Q: What chemical problem does this site pose for a binder?

A: The target is a cold-shock domain (CSD) protein, and the site is a face of strands and loops where exposed aromatic rings lie among lysines, arginines and an aspartate. A binder has to cover the rings while accommodating the charges around them.

Q: These are the starting sequences.

Target: MTTGTVKKLVSDRGFGFITADDGKDYFFHRDGLDRSLDFDRLSGGEKVTFEVESSPRGPRAAKVSAA

Nanobody binder: QVQLVESGGGSVQAGGSLRLSCAASGNLSSFKLLGWFRQAPGKEREGVAALRTSDGSTYYADSVKGRFTVSLDNAKNTVYLQMNSLKPEDTALYYCAASNIFREDHVFWDEIYAYWGQGTQVTVSA

Predicted structure:
């Protein structure tokens, strides 16, 4: 369980980035949000919790929930 | 709408070199990130090289480090991929792409690239 803040949203393309409390950035897709969040209502600055998924392409956030 | 067109693909024997070019209808230096991707038959598309336009920083997949070089020529509005010491596993359709988003740890996530070329075929025979 990792905590961070939504920092960058690309609303028309359905993805964004979360900066974790340790300063690390994570990619998330709208399909990675759980039911506590609505991608279309995000504006940046929301506190979230998520699971880390590592990949050679860069880190991703999964199961993103309101904190 | 920006159009990207790759050229310079072809067939070459292993150990050879090719230089790919990507021309654009709009100013390439106005993007934050320029990238080269490739897709081999039966495989997922993968990032190969990327260039951050603001400071010229370059990024490479481990499989191509030391062999490939990405560069931007602002006067010609063209991004290049110099490919040296080519191997049969480099055989793929190569795409150039452009993004208005830069995240250092995510330069090879295709989702961040909004503009893509049609691709140019590179074939490396043993």
């Amino acid at each position: 369980m990792t905590t961070g803040t939504v920092k960058k949203l690309v609303s028309d393309r359905g993805f964004g980035f979360i900066t974790a409390d340790d300063g690390k950035d994570y990619f998330f897709h709208r399909d990675g949000l759980d039911r506590s969040l609505d991608f279309d209502r995000l504006s940046g600055g929301e506190k979230v919790t998520f699971e880390v998924e590592s990949s050679p392409r860069g880190p991703r956030a999964a199961k993103v929930s309101a904190a | 709408q920006v159009q990207l067109v790759e050229s310079g693909g072809g067939s070459v024997q292993a150990g050879g070199s090719l230089r790919l070019s990507c021309a654009a209808s709009g100013n390439l230096s106005s993007f934050k990130l320029l990238g080269w991707f490739r897709q081999a038959p039966g495989k997922e598309r993968e990032g190969v090289a990327a260039l951050r336009t603001s400071d010229g920083s370059t990024y490479y997949a481990d499989s191509v480090k030391g062999r490939f070089t990405v560069s931007l020529d602002n006067a010609k509005n063209t991004v290049y991929l110099q490919m040296n010491s080519l191997k049969p596993e480099d055989t793929a359709l190569y795409y150039c792409a452009a993004s208005n988003i830069f995240r250092e740890d995510h330069v090879f996530w295709d989702e961040i690239y909004a503009y893509w070329g049609q691709g140019t075929q590179v074939t490396v025979s043993a």

How do they meet?

A: Through the binder's CDR3 loop. Numbering runs sequentially along each chain, rather than by an antibody scheme, so residues numbered above 100 are always the binder's. All structures and outcomes here are computed predictions, not measurements.

Q: Does glutamate in place of His106 weaken or strengthen binding?

A: It weakens predicted binding. His106 lies against the target's Phe17, Asp25, Tyr26, Phe27, Gly58 and Pro59, hydrogen bonding to the backbone of Phe27 and Pro59. The mutant has no reliable pose, but glutamate probably suffers from losing the ring and bringing negative charge near Asp25.

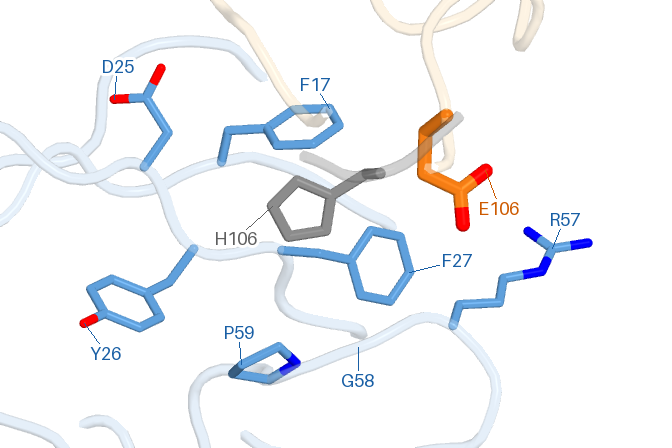
Glutamate in place of His106 near Phe17, Asp25 and Phe27, with the old side chain gray, the new one orange and target residues blue. Each close-up shows one of several predicted models, with close polar atoms joined by dashes; the discussion ignores those that don't recur across predictions.

Q: What happens to affinity with isoleucine in place of Arg103?

A: Predicted affinity falls. Arg103 rests against the target's Lys8 and Phe17, and the mutant cannot be placed with confidence. A short, branched hydrocarbon may lack the reach and polar tip this spot favors.

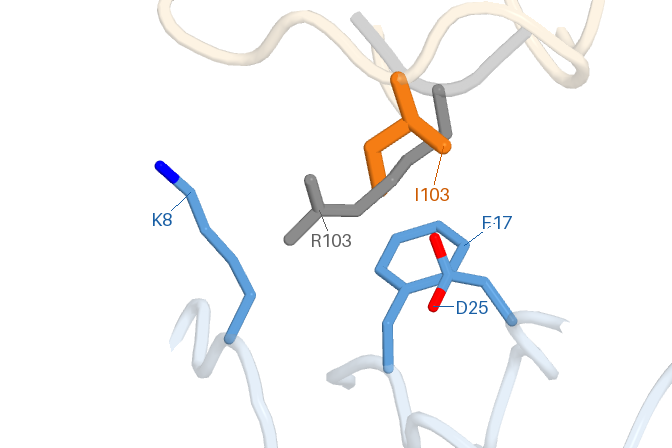
Isoleucine in place of Arg103, with the target's Lys8, Phe17 and Asp25.

Q: Is the mutant with tyrosine in place of Phe108 a tighter or a looser binder?

A: Neither; predicted affinity about matches the starting design. Either ring only grazes the target's Arg57, so the added hydroxyl seems to have little to do.

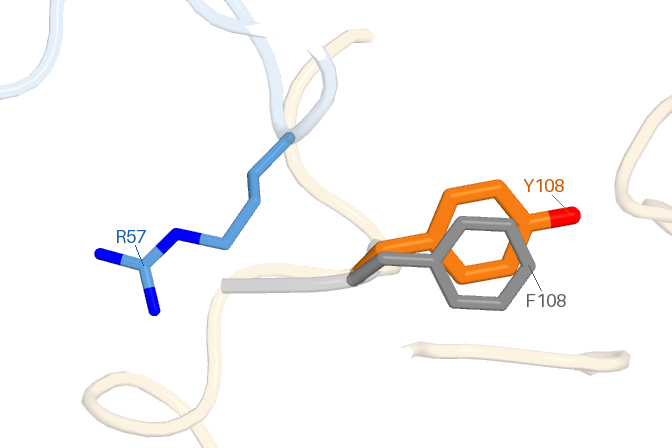
Tyrosine in place of Phe108, beside the target's Arg57.

Q: Does valine in place of Ala114 weaken or strengthen binding?

A: Neither; predicted binding is steady. Valine, like alanine, just brushes the target's Arg13. The starting design remains the best so far.

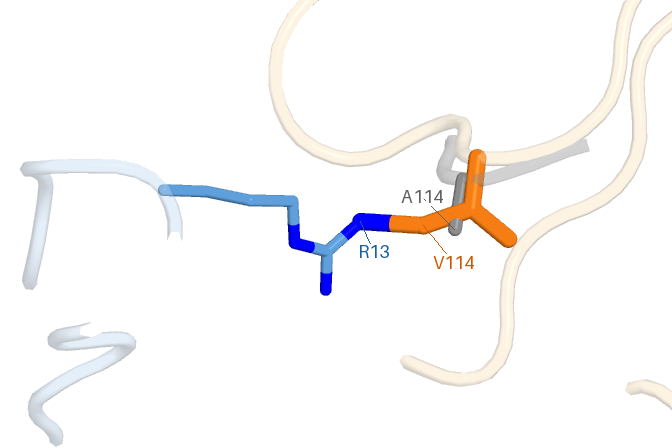
Valine in place of Ala114, beside the target's Arg13.

Q: What happens with arginine in place of Asp105 together with tyrosine in place of Phe108?

A: Predicted affinity rises, and this becomes the best design so far. Asp105 hardly meets the target, whereas Arg105 hydrogen bonds to the backbone of its Asp25. Tyr108 now leans on Arg57, which also gains a salt bridge with the binder's Glu44. Ile101 reaches Phe17, and His106 trades its Gly58 and Pro59 contacts for a hydrogen bond to Asp25's backbone. Since tyrosine alone is neutral, arginine probably matters, though the pair may act together.

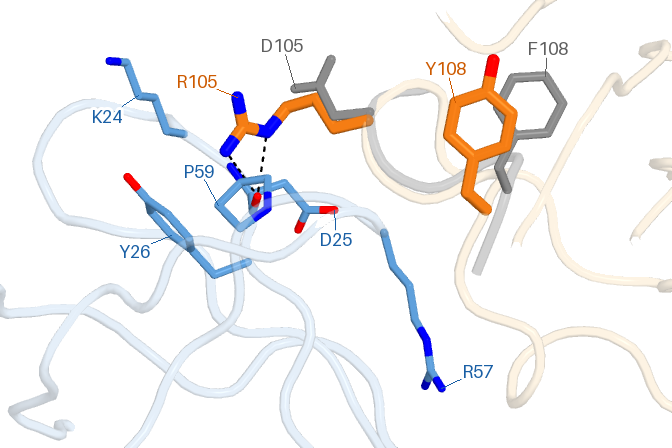
Arginine in place of Asp105 and tyrosine in place of Phe108, with the target's Asp25, Arg57 and Pro59.

Q: Against that design, is the mutant with histidine in place of Glu111 tighter or looser?

A: Much looser, by prediction. Glu111 lies on the target's Phe15 and Phe27, forms a salt bridge with Arg57 and hydrogen bonds through its backbone to Arg13. Histidine yields no dependable pose. Losing the charge may contribute, but so may a poor fit of this particular ring.

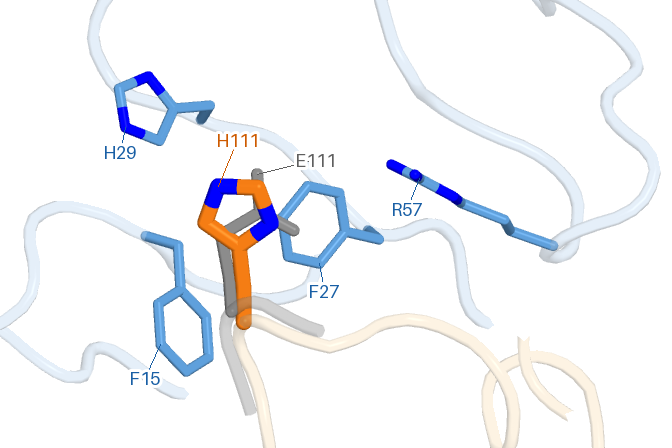
Histidine in place of Glu111, with the target's Phe15, Phe27, His29 and Arg57.

Q: Does glycine in place of Asp110 weaken or strengthen binding?

A: It greatly weakens predicted binding, leaving the pose uncertain. Asp110 forms a salt bridge with the target's Arg57. Glycine removes that charge and may also make the loop floppier.

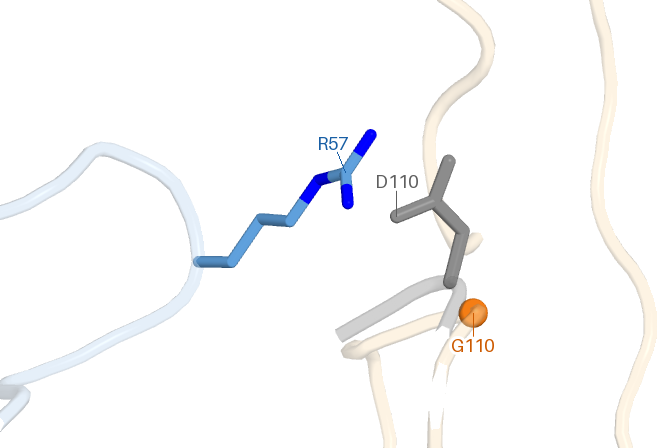
Glycine in place of Asp110, beside the target's Arg57.

Q: What happens to affinity with phenylalanine in place of Arg105?

A: Predicted affinity falls steeply, and no trustworthy pose emerges. Arginine donates a hydrogen bond to the backbone of the target's Asp25. A phenyl ring cannot, which plausibly accounts for the loss.

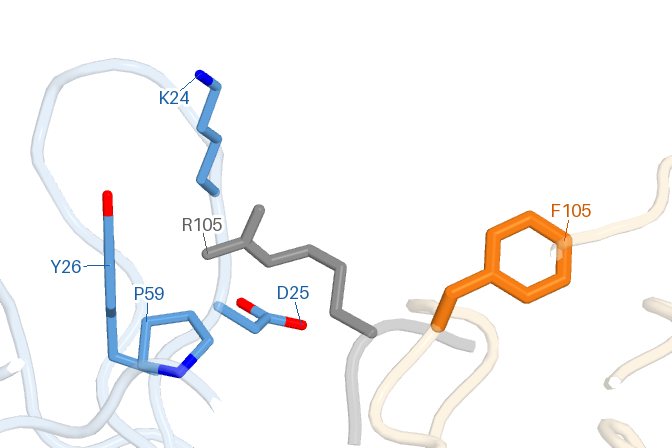
Phenylalanine in place of Arg105, with the target's Lys24, Asp25 and Pro59.

Q: Is the mutant with glutamate in place of Arg103 tighter or looser?

A: It is predicted to be far looser. In the best design so far, Arg103 adds a salt bridge with the target's Asp25 to its packing on Lys8 and Phe17. The mutant's placement is unresolved, but reversing the charge would presumably turn that attraction into repulsion.

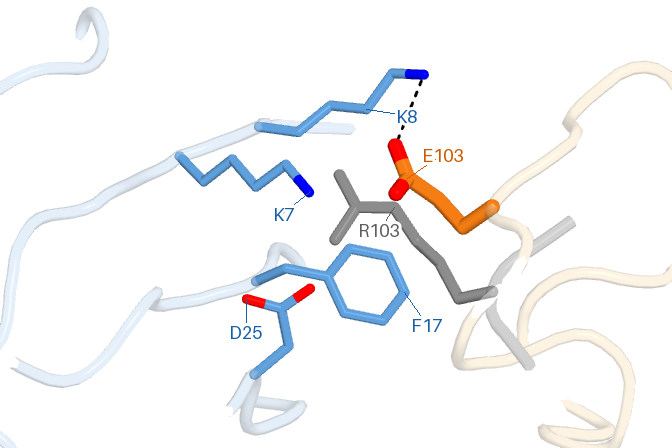
Glutamate in place of Arg103, with the target's Lys8, Phe17 and Asp25.

Q: Do asparagine in place of Tyr113 and tryptophan in place of Ala114 together weaken or strengthen binding?

A: They sharply weaken predicted binding, with no reliable pose. Both original residues only skim the target's Arg13 here, so the contacts don't explain it, and neither mutation can be singled out.

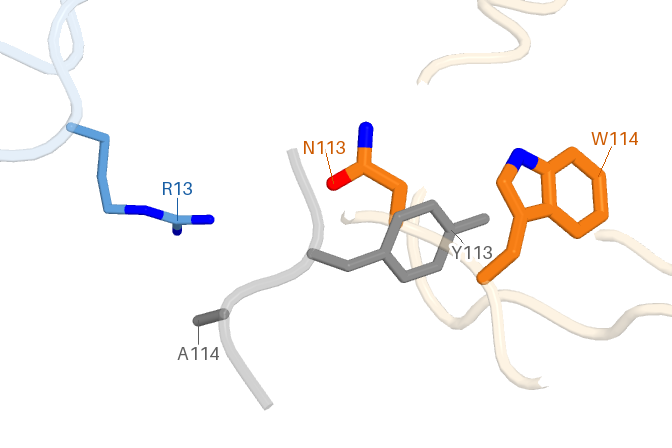
Asparagine in place of Tyr113 and tryptophan in place of Ala114, near the target's Arg13.

Q: What happens to affinity with phenylalanine in place of Arg103?

A: Predicted affinity falls, and the pose is in doubt. A ring could in principle cover the target's Lys8 and Phe17 as arginine does, but this one offers nothing polar to replace the salt bridge with Asp25.

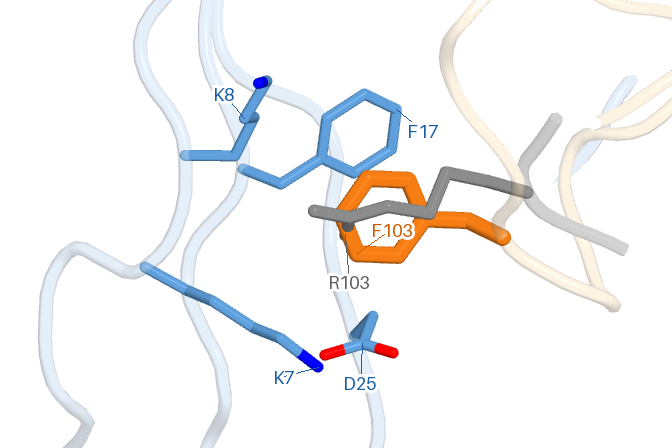
Phenylalanine in place of Arg103, with the target's Lys8, Phe17 and Asp25.

Q: Is the mutant with leucine in place of Ile101 and glutamate in place of Arg103 tighter or looser?

A: Far looser in the prediction, which settles on no pose. Ile101 sits on the target's Phe15 and Phe17, while Arg103 pairs with Asp25. The glutamate causes a large drop by itself, so leucine's effect cannot be read.

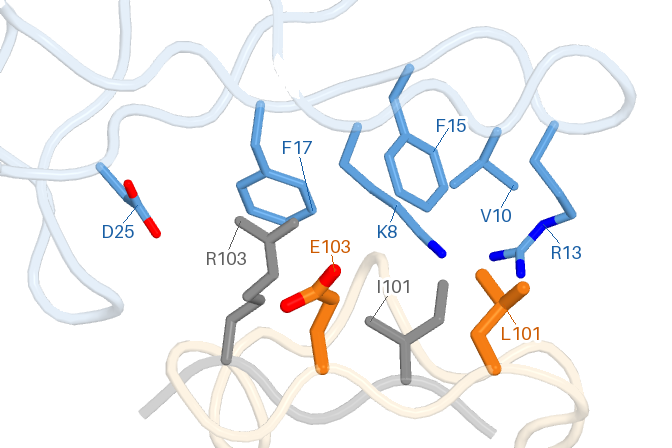
Leucine in place of Ile101 and glutamate in place of Arg103, with the target's Phe15, Phe17 and Asp25.

Q: Does methionine in place of Trp109 weaken or strengthen binding?

A: It greatly strengthens predicted binding and joins Arg105 and Tyr108 in the best design so far. Tryptophan lies against the target's Phe27, Arg57 and Arg60; methionine keeps the first two and meets Gly58 instead of Arg60. Arg105 gains packing on Lys24 and Pro59, and His106 regains Gly58 while losing its hydrogen bond to Asp25. A slim, flexible, nonpolar chain may let the loop settle better than a rigid indole does.

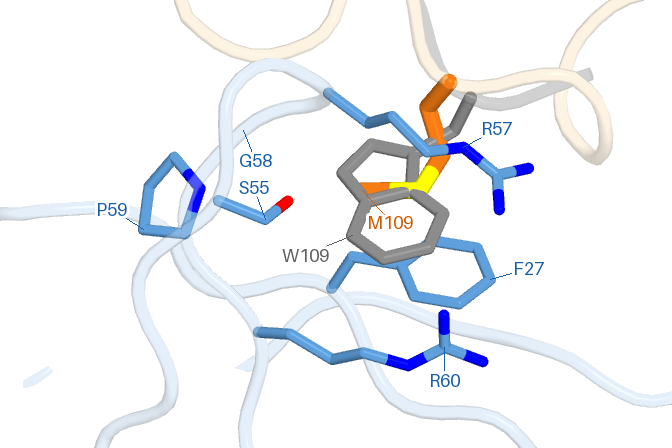
Methionine in place of Trp109, with the target's Phe27, Arg57, Gly58 and Arg60.

Q: What happens to affinity with serine in place of Tyr108?

A: Predicted affinity falls a long way, with no convincing pose. Tyr108 makes only glancing contact with the target's Pro56 and Arg57, too little to explain this. Since phenylalanine also serves here, the ring may support the loop's shape.

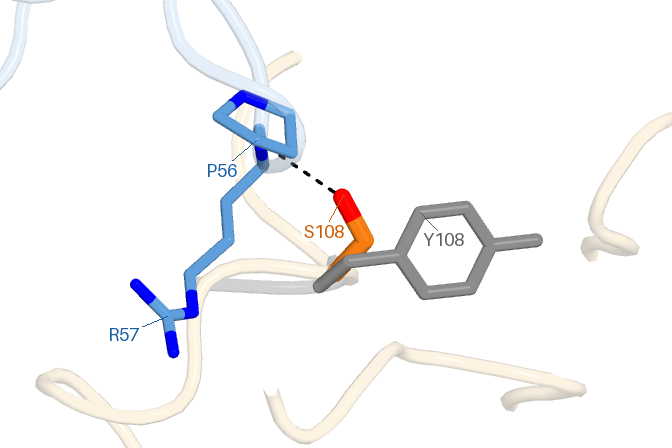
Serine in place of Tyr108, with the target's Pro56 and Arg57.

Q: Is the mutant with lysine in place of Tyr113 tighter or looser?

A: Much looser, as modelled, and its placement is uncertain. Tyr113 hydrogen bonds to the target's Arg13 through its backbone, which lysine could also do. Perhaps the ring positions that backbone, or the new positive charge is unwelcome near Arg13.

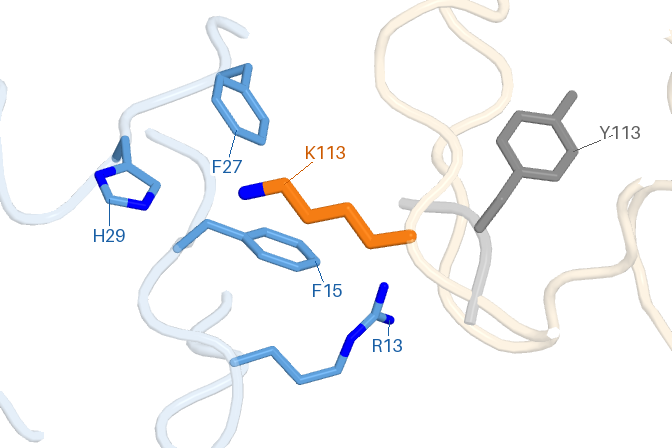
Lysine in place of Tyr113, overlaid on the earlier design's pose, with the target's Arg13, Phe15 and Phe27.

Q: Does tyrosine in place of Arg103 weaken or strengthen binding?

A: It strengthens predicted binding and is carried forward into the best design so far. Tyrosine keeps the packing on the target's Lys8 and Phe17, and lies against Asp25 where arginine makes a salt bridge. Met109 picks up Arg60, while His106 loses Tyr26 and its hydrogen bond to Phe27's backbone.

Given the losses with isoleucine, phenylalanine and glutamate, this position seems to favor a long side chain with a polar, non-acidic tip. The hydroxyl's role is only an inference, since the phenylalanine mutant also lacks Met109.

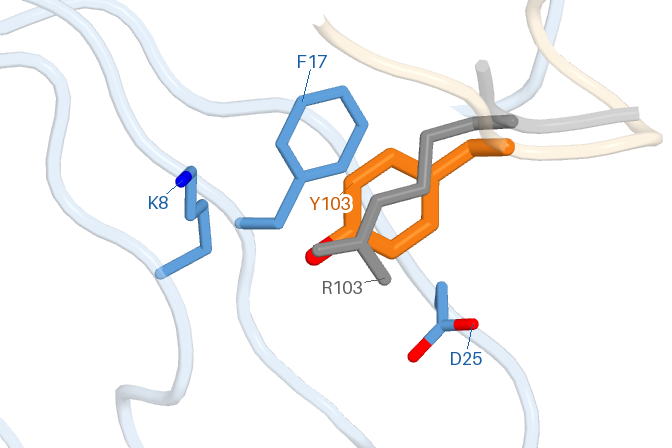
Tyrosine in place of Arg103, with the target's Lys8, Phe17 and Asp25.

Q: What happens to affinity with proline in place of Ile101?

A: Predicted affinity drops heavily, and the mutant has no clear pose. Ile101 covers the target's Phe15. Proline has less reach and constrains the backbone, either of which could spoil that fit.

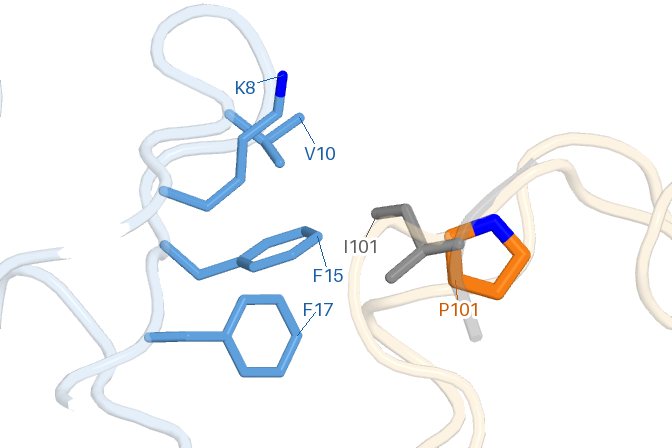
Proline in place of Ile101, with the target's Val10, Phe15 and Phe17.

Q: Is the mutant with glutamine in place of both Tyr108 and Tyr113 tighter or looser?

A: It is predicted to be far looser, without a dependable pose. Tyr108 grazes the target's Arg57, and Tyr113's backbone bonds to Arg13. The two mutations cannot be separated, but the result agrees with the earlier losses on removing either ring.

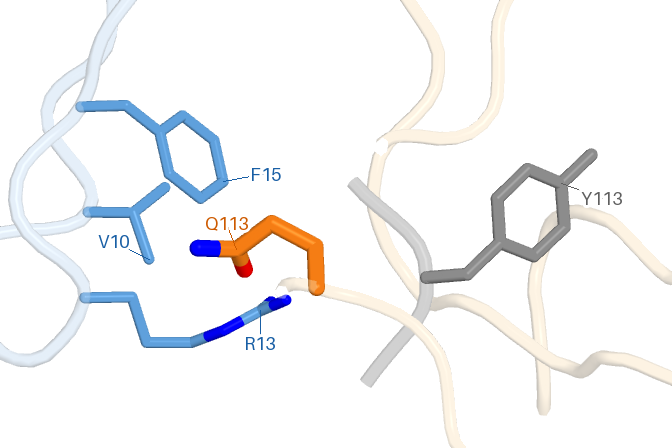
Glutamine in place of Tyr113, overlaid on the earlier design's pose, with the target's Val10, Arg13 and Phe15.

Q: Does tyrosine in place of Glu111 weaken or strengthen binding?

A: Neither; predicted binding is about steady, so Glu111 stays. Glutamate's salt bridge, now with the target's Arg60, disappears, and Met109 loses Gly58. Tyrosine keeps the Phe27 contact and the backbone bond to Arg13, and adds packing on Phe15 and His29, which apparently compensates. Charge is therefore not essential in this design, and the contacts leave histidine's poor showing in an earlier one unexplained.

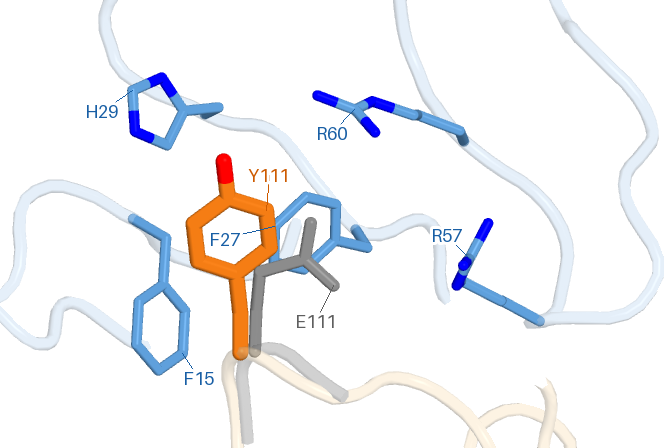
Tyrosine in place of Glu111, with the target's Phe15, Phe27, His29 and Arg60.

Q: Which design is best overall?

A: The one carrying Tyr103, Arg105, Tyr108 and Met109. Its predicted binding is far stronger than the starting design's, and its interface is modelled with confidence.

Final binder: QVQLVESGGGSVQAGGSLRLSCAASGNLSSFKLLGWFRQAPGKEREGVAALRTSDGSTYYADSVKGRFTVSLDNAKNTVYLQMNSLKPEDTALYYCAASNIFYERHVYMDEIYAYWGQGTQVTVSA

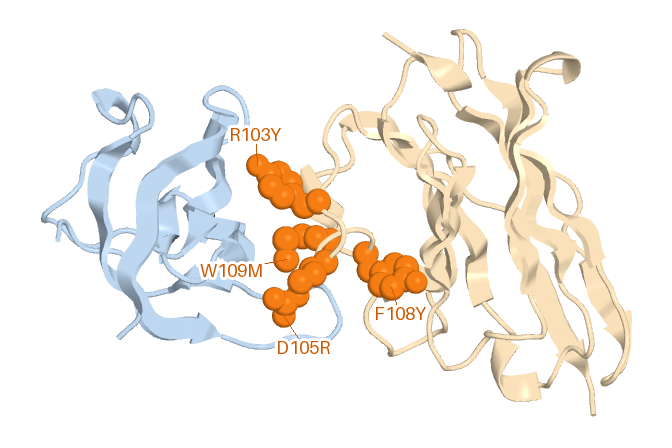
The whole final complex, with the target pale blue, the binder pale orange and the side chains that differ from the start as orange spheres.

Q: What does this target want from a binder?

A: The predictions favor nonpolar cover for its aromatic rings: Ile101 and Ile112 on Phe15, Ile112 on Phe17, and a flexible methionine at 109 between Phe27 and the loop from Arg57 to Arg60.

Around the target's Asp25, they favor side chains that can both pack and donate hydrogen bonds: tyrosine or, less well, arginine at 103, histidine at 106, and arginine at 105, even though it ends up near the like charge of Lys24. The target's Arg57 and Arg60 pair with Asp110 and Glu111, although tyrosine does about as well at 111. Its Arg13 bonds to the binder's backbone at 111 and 113.

The predictions disfavor glutamate at 103 or 106, purely nonpolar side chains at 103 or 105, proline at 101, glycine at 110 and histidine at 111. They also favor keeping aromatic rings at 108 and 113, however little those rings appear to touch the target.